Biochemist: How does a binder cover exposed aromatic and aliphatic side chains while satisfying the polar groups among them? That is the problem at this largely helical site on a HEPN AbiU2-like domain-containing protein from Burkholderiaceae.

The target: MNAIEELLKEYRGEVNVTASSFYAWKSINSLAAHNPTLFQALQRNALSWNLIAHSLQITFFSAFGRLFDRDKRSLTARTFISKCEAAIDQFSKPAFEARRLASNHGVRPDYLDGYLPGVYEPVTADFQTLAAAITPCEAVYKTNYQPIRHKLIAHKDMATIGGKDALFAKTNIGEVEAIIEVLYQVAEVVEQLFNNGRRTNLVDHKLREEEYIRQDLESLLRKLAG

The starting minibinder: GLKFKFFMGGMTPEEADEALDEIAEEMDKKDRKLFKKLIKEYKKLKNDEDADEKANKILQQLKTLVERLAKRQGEDDEDILWFLLYFFQLLLII

Predicted starting complex, target first:
Amino acid sequence: MNAIEELLKEYRGEVNVTASSFYAWKSINSLAAHNPTLFQALQRNALSWNLIAHSLQITFFSAFGRLFDRDKRSLTARTFISKCEAAIDQFSKPAFEARRLASNHGVRPDYLDGYLPGVYEPVTADFQTLAAAITPCEAVYKTNYQPIRHKLIAHKDMATIGGKDALFAKTNIGEVEAIIEVLYQVAEVVEQLFNNGRRTNLVDHKLREEEYIRQDLESLLRKLAG
Amino acid sequence: GLKFKFFMGGMTPEEADEALDEIAEEMDKKDRKLFKKLIKEYKKLKNDEDADEKANKILQQLKTLVERLAKRQGEDDEDILWFLLYFFQLLLII
């Protein structure tokens, strides 16, 4: 497997864990807050649902934190982009052609001659644009979320450590969703560059995972209420 | 306050009760009395499957009080949602 293909798979995997855990937690609680019948279904098995909600929160902060880890040897949003840029020759038209031949057992696909003239070859500025989008996300993470994760990893209960200063860390649902969206968009832009030879903008890609997760959870909760 | 309590792992029912009392203390006197009364009533009804309609009415009243508190403190729609999620998690813990 190509090194960039492996990096993209691993990065996308962390983004998916981050998004799925956050939106599952948000969906359970939002459905409950807006539907008293669904809240009472949760209440009948409150121990289980409290455990599930706590596990989703732990999973979210663990994956979210890994994507913004300070260790330069870790796979983060920053190091993912840097490693792709350092291997920019793997995004060339000849490299694209070689991968399409290899994936077809060395036999040239019928479409390839018509496709190759349109293959985009990225330049360093394309990756610098992705890095620029990540920079403000890193700043928000460091200020508002890193202290929470540090206390969560070091100790069992964020609410009981250090009095009120630990309790008043600034967080916001819209802020988290905006960061998750950028993380997803970076993966999609690199996917298009590497696997399709296409240049796209970050804003061309929309994360739709919340809708699917919410619909699935609502179906489950209505069965339990039932 | 409300924004940091996104993570409440390991909170005991006693700690959740204290958090609900803190919320009540932010309300005006009239709303605080009603809120505390409704919490007490909900605790009696929450495990009674035959009381679902009465419990639903209490939950709607509690939601209204919490929304009013958040709006009075100048929270926008996203911060009101955040506060509601926090509040309902507390109810699930008690």
């Amino acid at each position: 497997m190509n090194a960039i293909e492996e990096l993209l798979k691993e990065y996308r995997g962390e983004v998916n864990v981050t998004a799925s855990s956050f939106y599952a937690w948000k969906s359970i609680n939002s459905l409950a807050a807006h539907n008293p019948t669904l809240f009472q279904a949760l209440q009948r098995n409150a121990l289980s649902w409290n455990l599930i909600a706590h596990s989703l929160q732990i999973t979210f902060f663990s994956a979210f934190g890994r994507l913004f880890d300070r260790d330069k040897r870790s796979l983060t949003a920053r190091t993912f982009i840097s490693k792709c840029e350092a291997a920019i020759d793997q995004f060339s038209k000849p490299a694209f052609e070689a991968r399409r031949l290899a994936s077809n057992h060395g036999v040239r696909p019928d479409y390839l001659d018509g496709y190759l003239p349109g293959v985009y070859e990225p330049v360093t500025a394309d990756f610098q644009t992705l890095a620029a989008a990540i920079t403000p996300c890193e700043a928000v993470y460091k200020t508002n979320y890193q202290p929470i994760r540090h206390k969560l990893i070091a100790h069992k209960d964020m609410a009981t450590i250090g009095g009120k200063d630990a309790l008043f860390a600034k967080t916001n649902i819209g802020e988290v969703e905006a960061i998750i969206e950028v993380l997803y968009q970076v993966a999609e832009v690199v996917e298009q560059l590497f696997n399709n030879g296409r240049r796209t903008n970050l804003v061309d890609h929309k994360l739709r995972e919340e809708e699917y997760i919410r619909q699935d959870l609502e179906s489950l909760l209505r069965k339990l209420a039932g | 306050g409300l924004k940091f309590k996104f993570f409440m792992g390991g909170m005991t029912p006693e700690e959740a009760d204290e958090a609900l009392d803190e919320i009540a203390e932010e309300m005006d006197k009239k709303d605080r009395k009603l809120f505390k009364k409704l919490i007490k009533e909900y605790k009696k009804l929450k495990n009674d499957e035959d009381a679902d309609e009465k419990a639903n009415k209490i939950l709607q009243q509690l939601k209204t009080l919490v929304e009013r508190l958040a709006k009075r403190q100048g929270e926008d729609d996203e911060d009101i949602l955040w506060f509601l999620l926090y509040f309902f998690q507390l109810l699930l813990i008690i």

Structural biologist: Every structure and binding effect here is computed rather than measured. Each round makes swaps in the parent, the best binder so far.

Biochemist: What does Phe6Leu/Gln89Met do?

Structural biologist: Loop residue Phe6 lies against target Phe22, Trp25, Phe60 and Phe61, while Gln89, in helix 4, only grazes the site. Predicted affinity falls, with no reliable pose. Leucine may cover that aromatic cluster poorly, though either swap could be responsible.

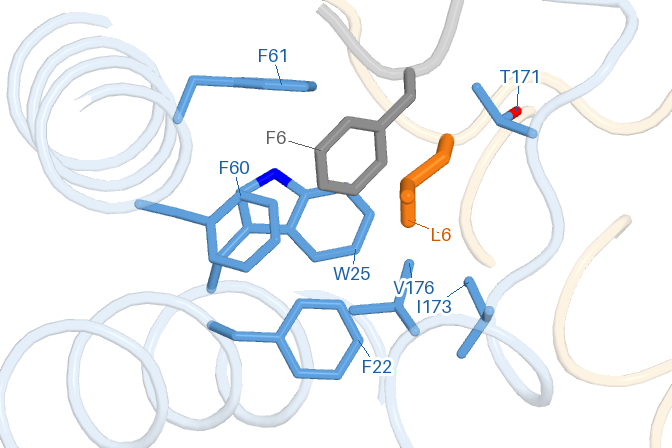
Phe6Leu, with the old side chain gray, the new orange, and target residues including Phe22, Trp25, Phe60 and Phe61 blue. Only one of the repeated predictions is pictured each time, with dashes for its possible hydrogen bonds; the discussion ignores those that don't recur across predictions.

Biochemist: And Lys5Phe/Tyr42Val?

Structural biologist: Loop residue Lys5 has no steady partner; Tyr42, in helix 2, rests on target Phe39. The pair is predicted to impair binding severely. No dependable pose emerges, but valine may be too short to replace the ring.

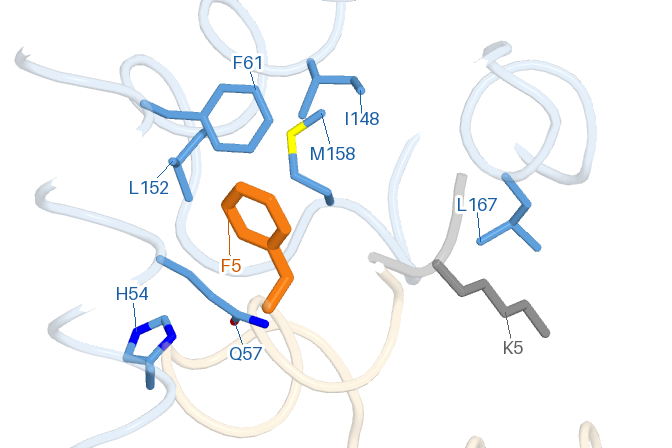
Lys5Phe, overlaid on the parent's pose, near target His54, Gln57 and Phe61.

Biochemist: What about Lys3Gln/Leu85Phe/Ile93Leu?

Structural biologist: Lys3's loop backbone hydrogen-bonds to target Thr171. In helix 4, Leu85 meets target Asn29 and Ser30, and Ile93 brushes Asn50. Predicted affinity holds level. The binder shifts, with Gln3 on target Asn172, Phe85 adding Ala33 and Leu93 against Asn50, for no net benefit.

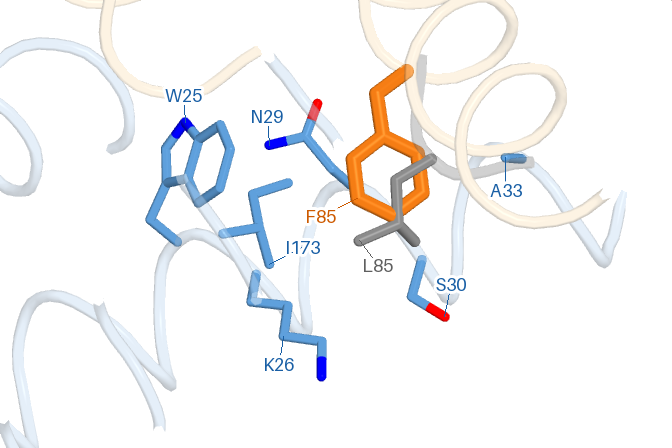
Leu85Phe beside target Asn29, Ser30 and Ala33.

Biochemist: Lys3Leu/Lys46Arg?

Structural biologist: Lys3 has that backbone bond, and Lys46, in helix 2, leans on target Gln43. Predicted affinity falls steeply. Without a trustworthy pose, contacts cannot explain why.

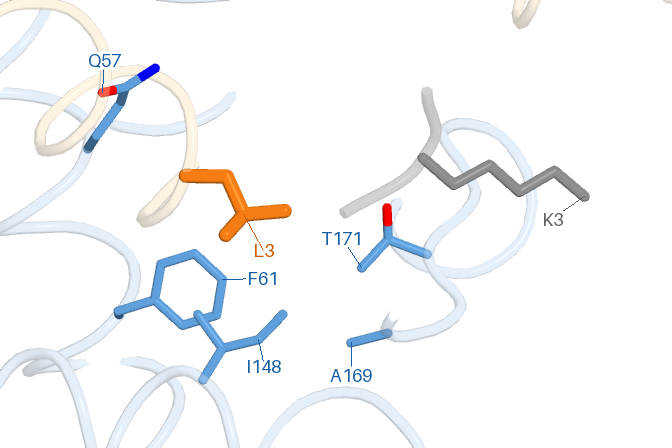
Lys3Leu, overlaid on the parent's pose, with target Ala169 and Thr171.

Biochemist: How does Lys3His/Met11Phe/Asp79Ala fare?

Structural biologist: Of these, only Lys3 steadily touches the target, at Thr171. Predicted binding is essentially unchanged. His3 skims that threonine and the others remain unengaged, suggesting the backbone bond is dispensable.

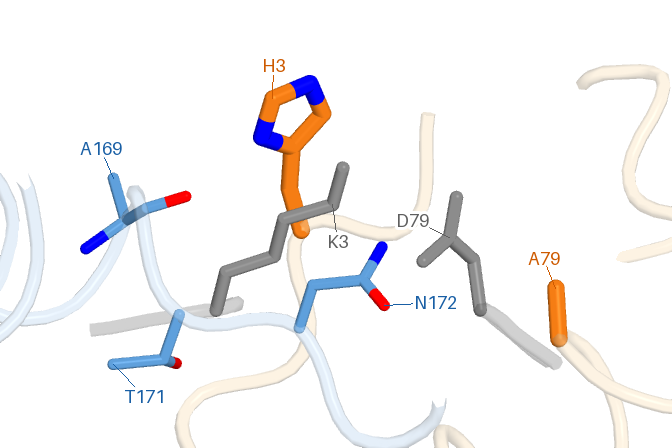
Lys3His and Asp79Ala, with target Ala169, Thr171 and Asn172.

Biochemist: And Phe4Gln/Phe6Trp?

Structural biologist: In the loop, Phe4 contacts target Ala169, and Phe6 the aromatic cluster. Predicted affinity barely moves. Gln4 meets target Asn172, while Trp6 keeps all four aromatic partners, so another large ring seems acceptable.

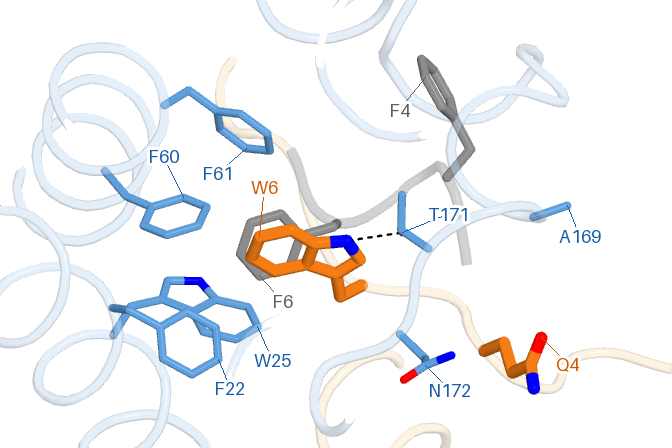
Phe4Gln and Phe6Trp, with target Phe22, Trp25, Phe60, Phe61 and Asn172.

Biochemist: What comes of Met8Ile/Leu85Phe?

Structural biologist: Loop residue Met8 grazes target Gln57; Leu85 sits on Asn29 and Ser30. This round is predicted to improve binding and becomes the parent. Phe85 adds target Trp25, Lys26, Ala33 and Ile173, while Ile8 stays peripheral. Broader burial may help, but Leu85Phe brought no gain with its earlier companions, so it cannot take sole credit.

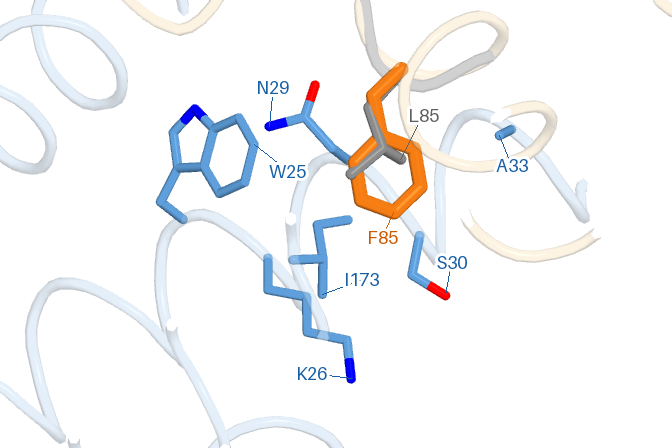
Leu85Phe among target Trp25, Lys26, Ala33 and Ile173.

Biochemist: Phe4Trp/Leu92Ala?

Structural biologist: Phe4 now just brushes target Asp165, whereas Leu92, in helix 4, nestles among target Phe39, Leu42, Gln43, Ala46 and Asn50. Predicted affinity falls sharply, leaving no credible pose. Alanine probably underfills that patch, although Trp4 may contribute.

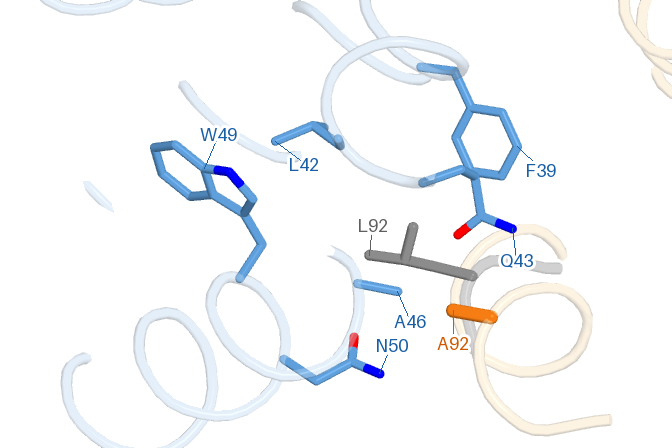
Leu92Ala with target Phe39, Leu42, Ala46 and Asn50.

Biochemist: What about Phe6His/Ala55Asp/Leu91Phe?

Structural biologist: In this parent, Phe6 lightly touches target Trp25, Ala55 in helix 3 skims Gln40, and Leu91 in helix 4 rests on Phe39. The swaps are predicted to impair binding greatly, and the pose is uncertain. An awkwardly placed charge or crowding at target Phe39 could be involved.

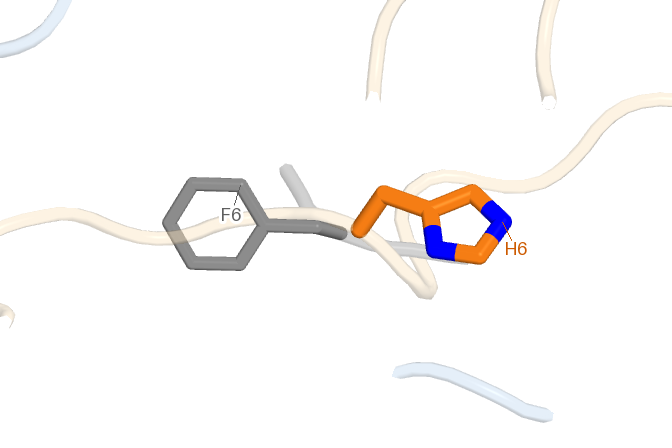
Phe6His, with no target residue near enough to draw.

Biochemist: And Asp52Ser/Lys63His/Phe85Met?

Structural biologist: In helix 3, Asp52 makes a salt bridge with target Arg44 and a backbone hydrogen bond to Gln40, while Lys63 bonds to target Ala33's backbone. Phe85 covers the patch around target Trp25. Predicted affinity rises markedly, giving a new parent. Both hydrogen bonds survive, the salt bridge goes, and binder Tyr42 gains a bond to target Gln43. Flexible Met85 keeps target Trp25, Lys26, Asn29 and Ser30 and may fit more easily than a ring, though no swap is isolated.

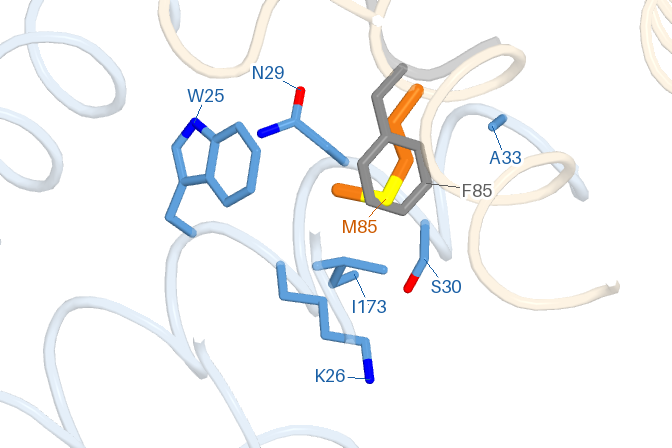
Phe85Met against target Trp25, Lys26, Asn29 and Ser30.

Biochemist: How about Phe7Leu/Tyr42Met/Lys46Arg?

Structural biologist: Loop residue Phe7 contacts target Gln57, Phe60, Phe61 and Phe168. Tyr42 engages target Phe39 and Gln43, and Lys46 also meets that glutamine. Predicted affinity falls. Leu7 makes only a backbone bond to target Gln57, and Met42 scarcely reaches Gln43, which Arg46 still touches. Lost aromatic packing is the likely cost.

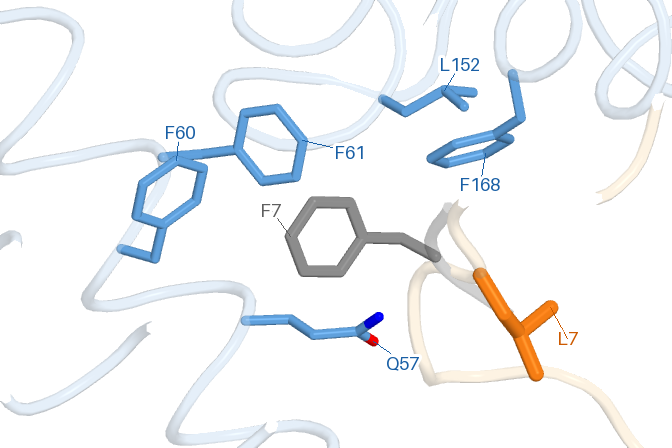
Phe7Leu with target Gln57, Phe60, Phe61 and Phe168.

Biochemist: Phe4Tyr/Glu49Pro?

Structural biologist: Both sit in loops, Phe4 grazing target Phe168 and Ala169, Glu49 without a steady partner. Predicted binding stays about the same. Their replacements are equally detached, which probably explains the tolerance.

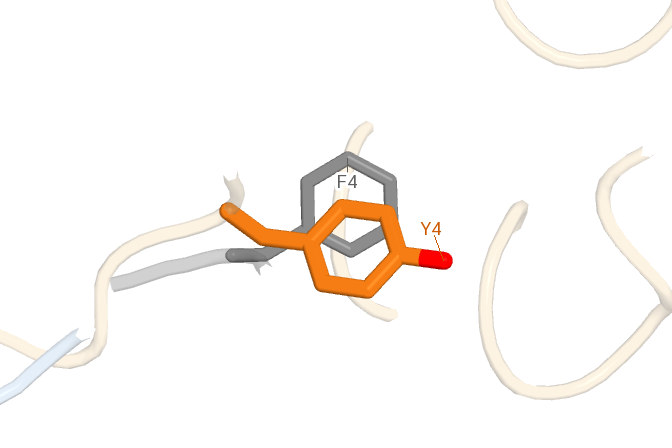
Phe4Tyr, with no target residue within drawing range.

Biochemist: What follows from Lys3Glu/Lys5Glu/Leu59Arg?

Structural biologist: Lys3 skims the target loop around Thr171, and Lys5 now lies on target Phe168. Leu59, in helix 3, covers target Pro36, Phe39 and Gln40. A large fall in affinity is predicted. The binder shifts, both glutamates disengage, and Arg59 retains only Phe39. Charge may suit that largely nonpolar patch badly, though the loop's charge reversals could also matter.

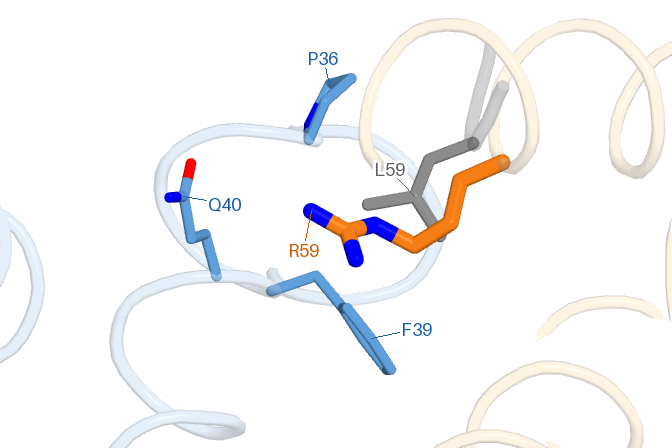
Leu59Arg beside target Pro36, Phe39 and Gln40.

Biochemist: And Gly10Leu/Trp82Glu?

Structural biologist: Loop residue Gly10 hardly reaches target His54; Trp82, in helix 4, rests on Ile173. The pair is predicted to improve binding and is carried forward. Leu10 packs against target His54 and bonds through its backbone to Lys164. Glu82 hydrogen-bonds to target Asn172 and the backbone of Ile173. Added packing and better polar pairing may both contribute.

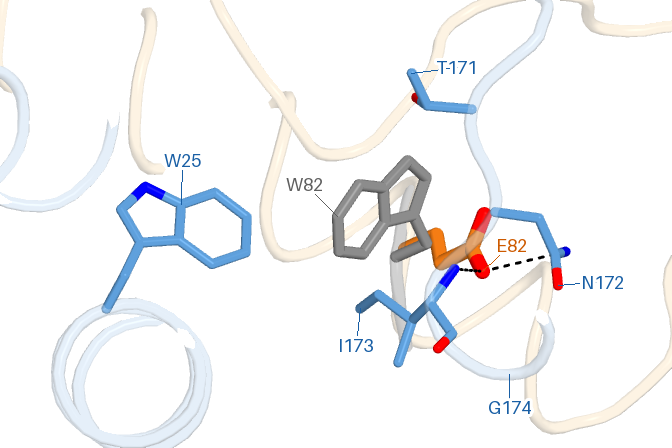
Trp82Glu near target Asn172, Ile173 and Gly174.

Biochemist: What does Glu22Gln/Glu78Gln/Leu92Phe do?

Structural biologist: Glu22, in helix 1, lies near target Asp165. Glu78, in helix 4, lies near target Glu177 and bonds to Gly174's backbone. Leu92 occupies its patch by target Phe39. Predicted affinity falls. The like-charge pairings disappear, but so do Glu78's hydrogen bond and one from binder Asn56 to target Gln40. Phe92 keeps the same neighbors, with its backbone bond moving from target Asn50 to Gln43, perhaps because the ring is too bulky.

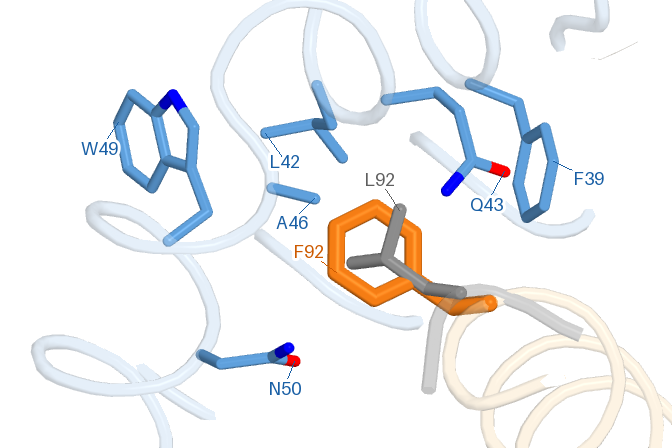
Leu92Phe among target Phe39, Gln43, Ala46 and Asn50.

Biochemist: Which design is best overall?

Structural biologist: The one carrying Met8Ile/Gly10Leu/Asp52Ser/Lys63His/Trp82Glu/Leu85Met, with predicted binding far better than at the start.

Its sequence: GLKFKFFIGLMTPEEADEALDEIAEEMDKKDRKLFKKLIKEYKKLKNDEDASEKANKILQQLHTLVERLAKRQGEDDEDILEFLMYFFQLLLII

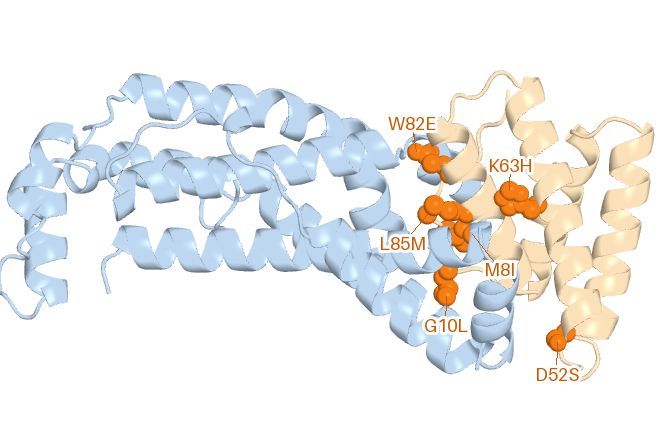
The final complex, with the target pale blue, the binder pale orange and changed side chains as orange spheres.

Biochemist: So what does this target want?

Structural biologist: The predictions favor large aromatics at binder positions 6 and 7, facing the target's aromatic cluster. Around target Phe39, they favor keeping binder Tyr42, Leu59, Phe88, Leu91 and Leu92. The best design adds nonpolar contact through Leu10 and Met85, with hydrogen bonds from Asn56 and Glu82. Because the swaps came in groups, individual preferences are inferences. On that basis, avoid shrinking the rings at 6, 7 and 42, resizing Leu92, or putting charge at 59.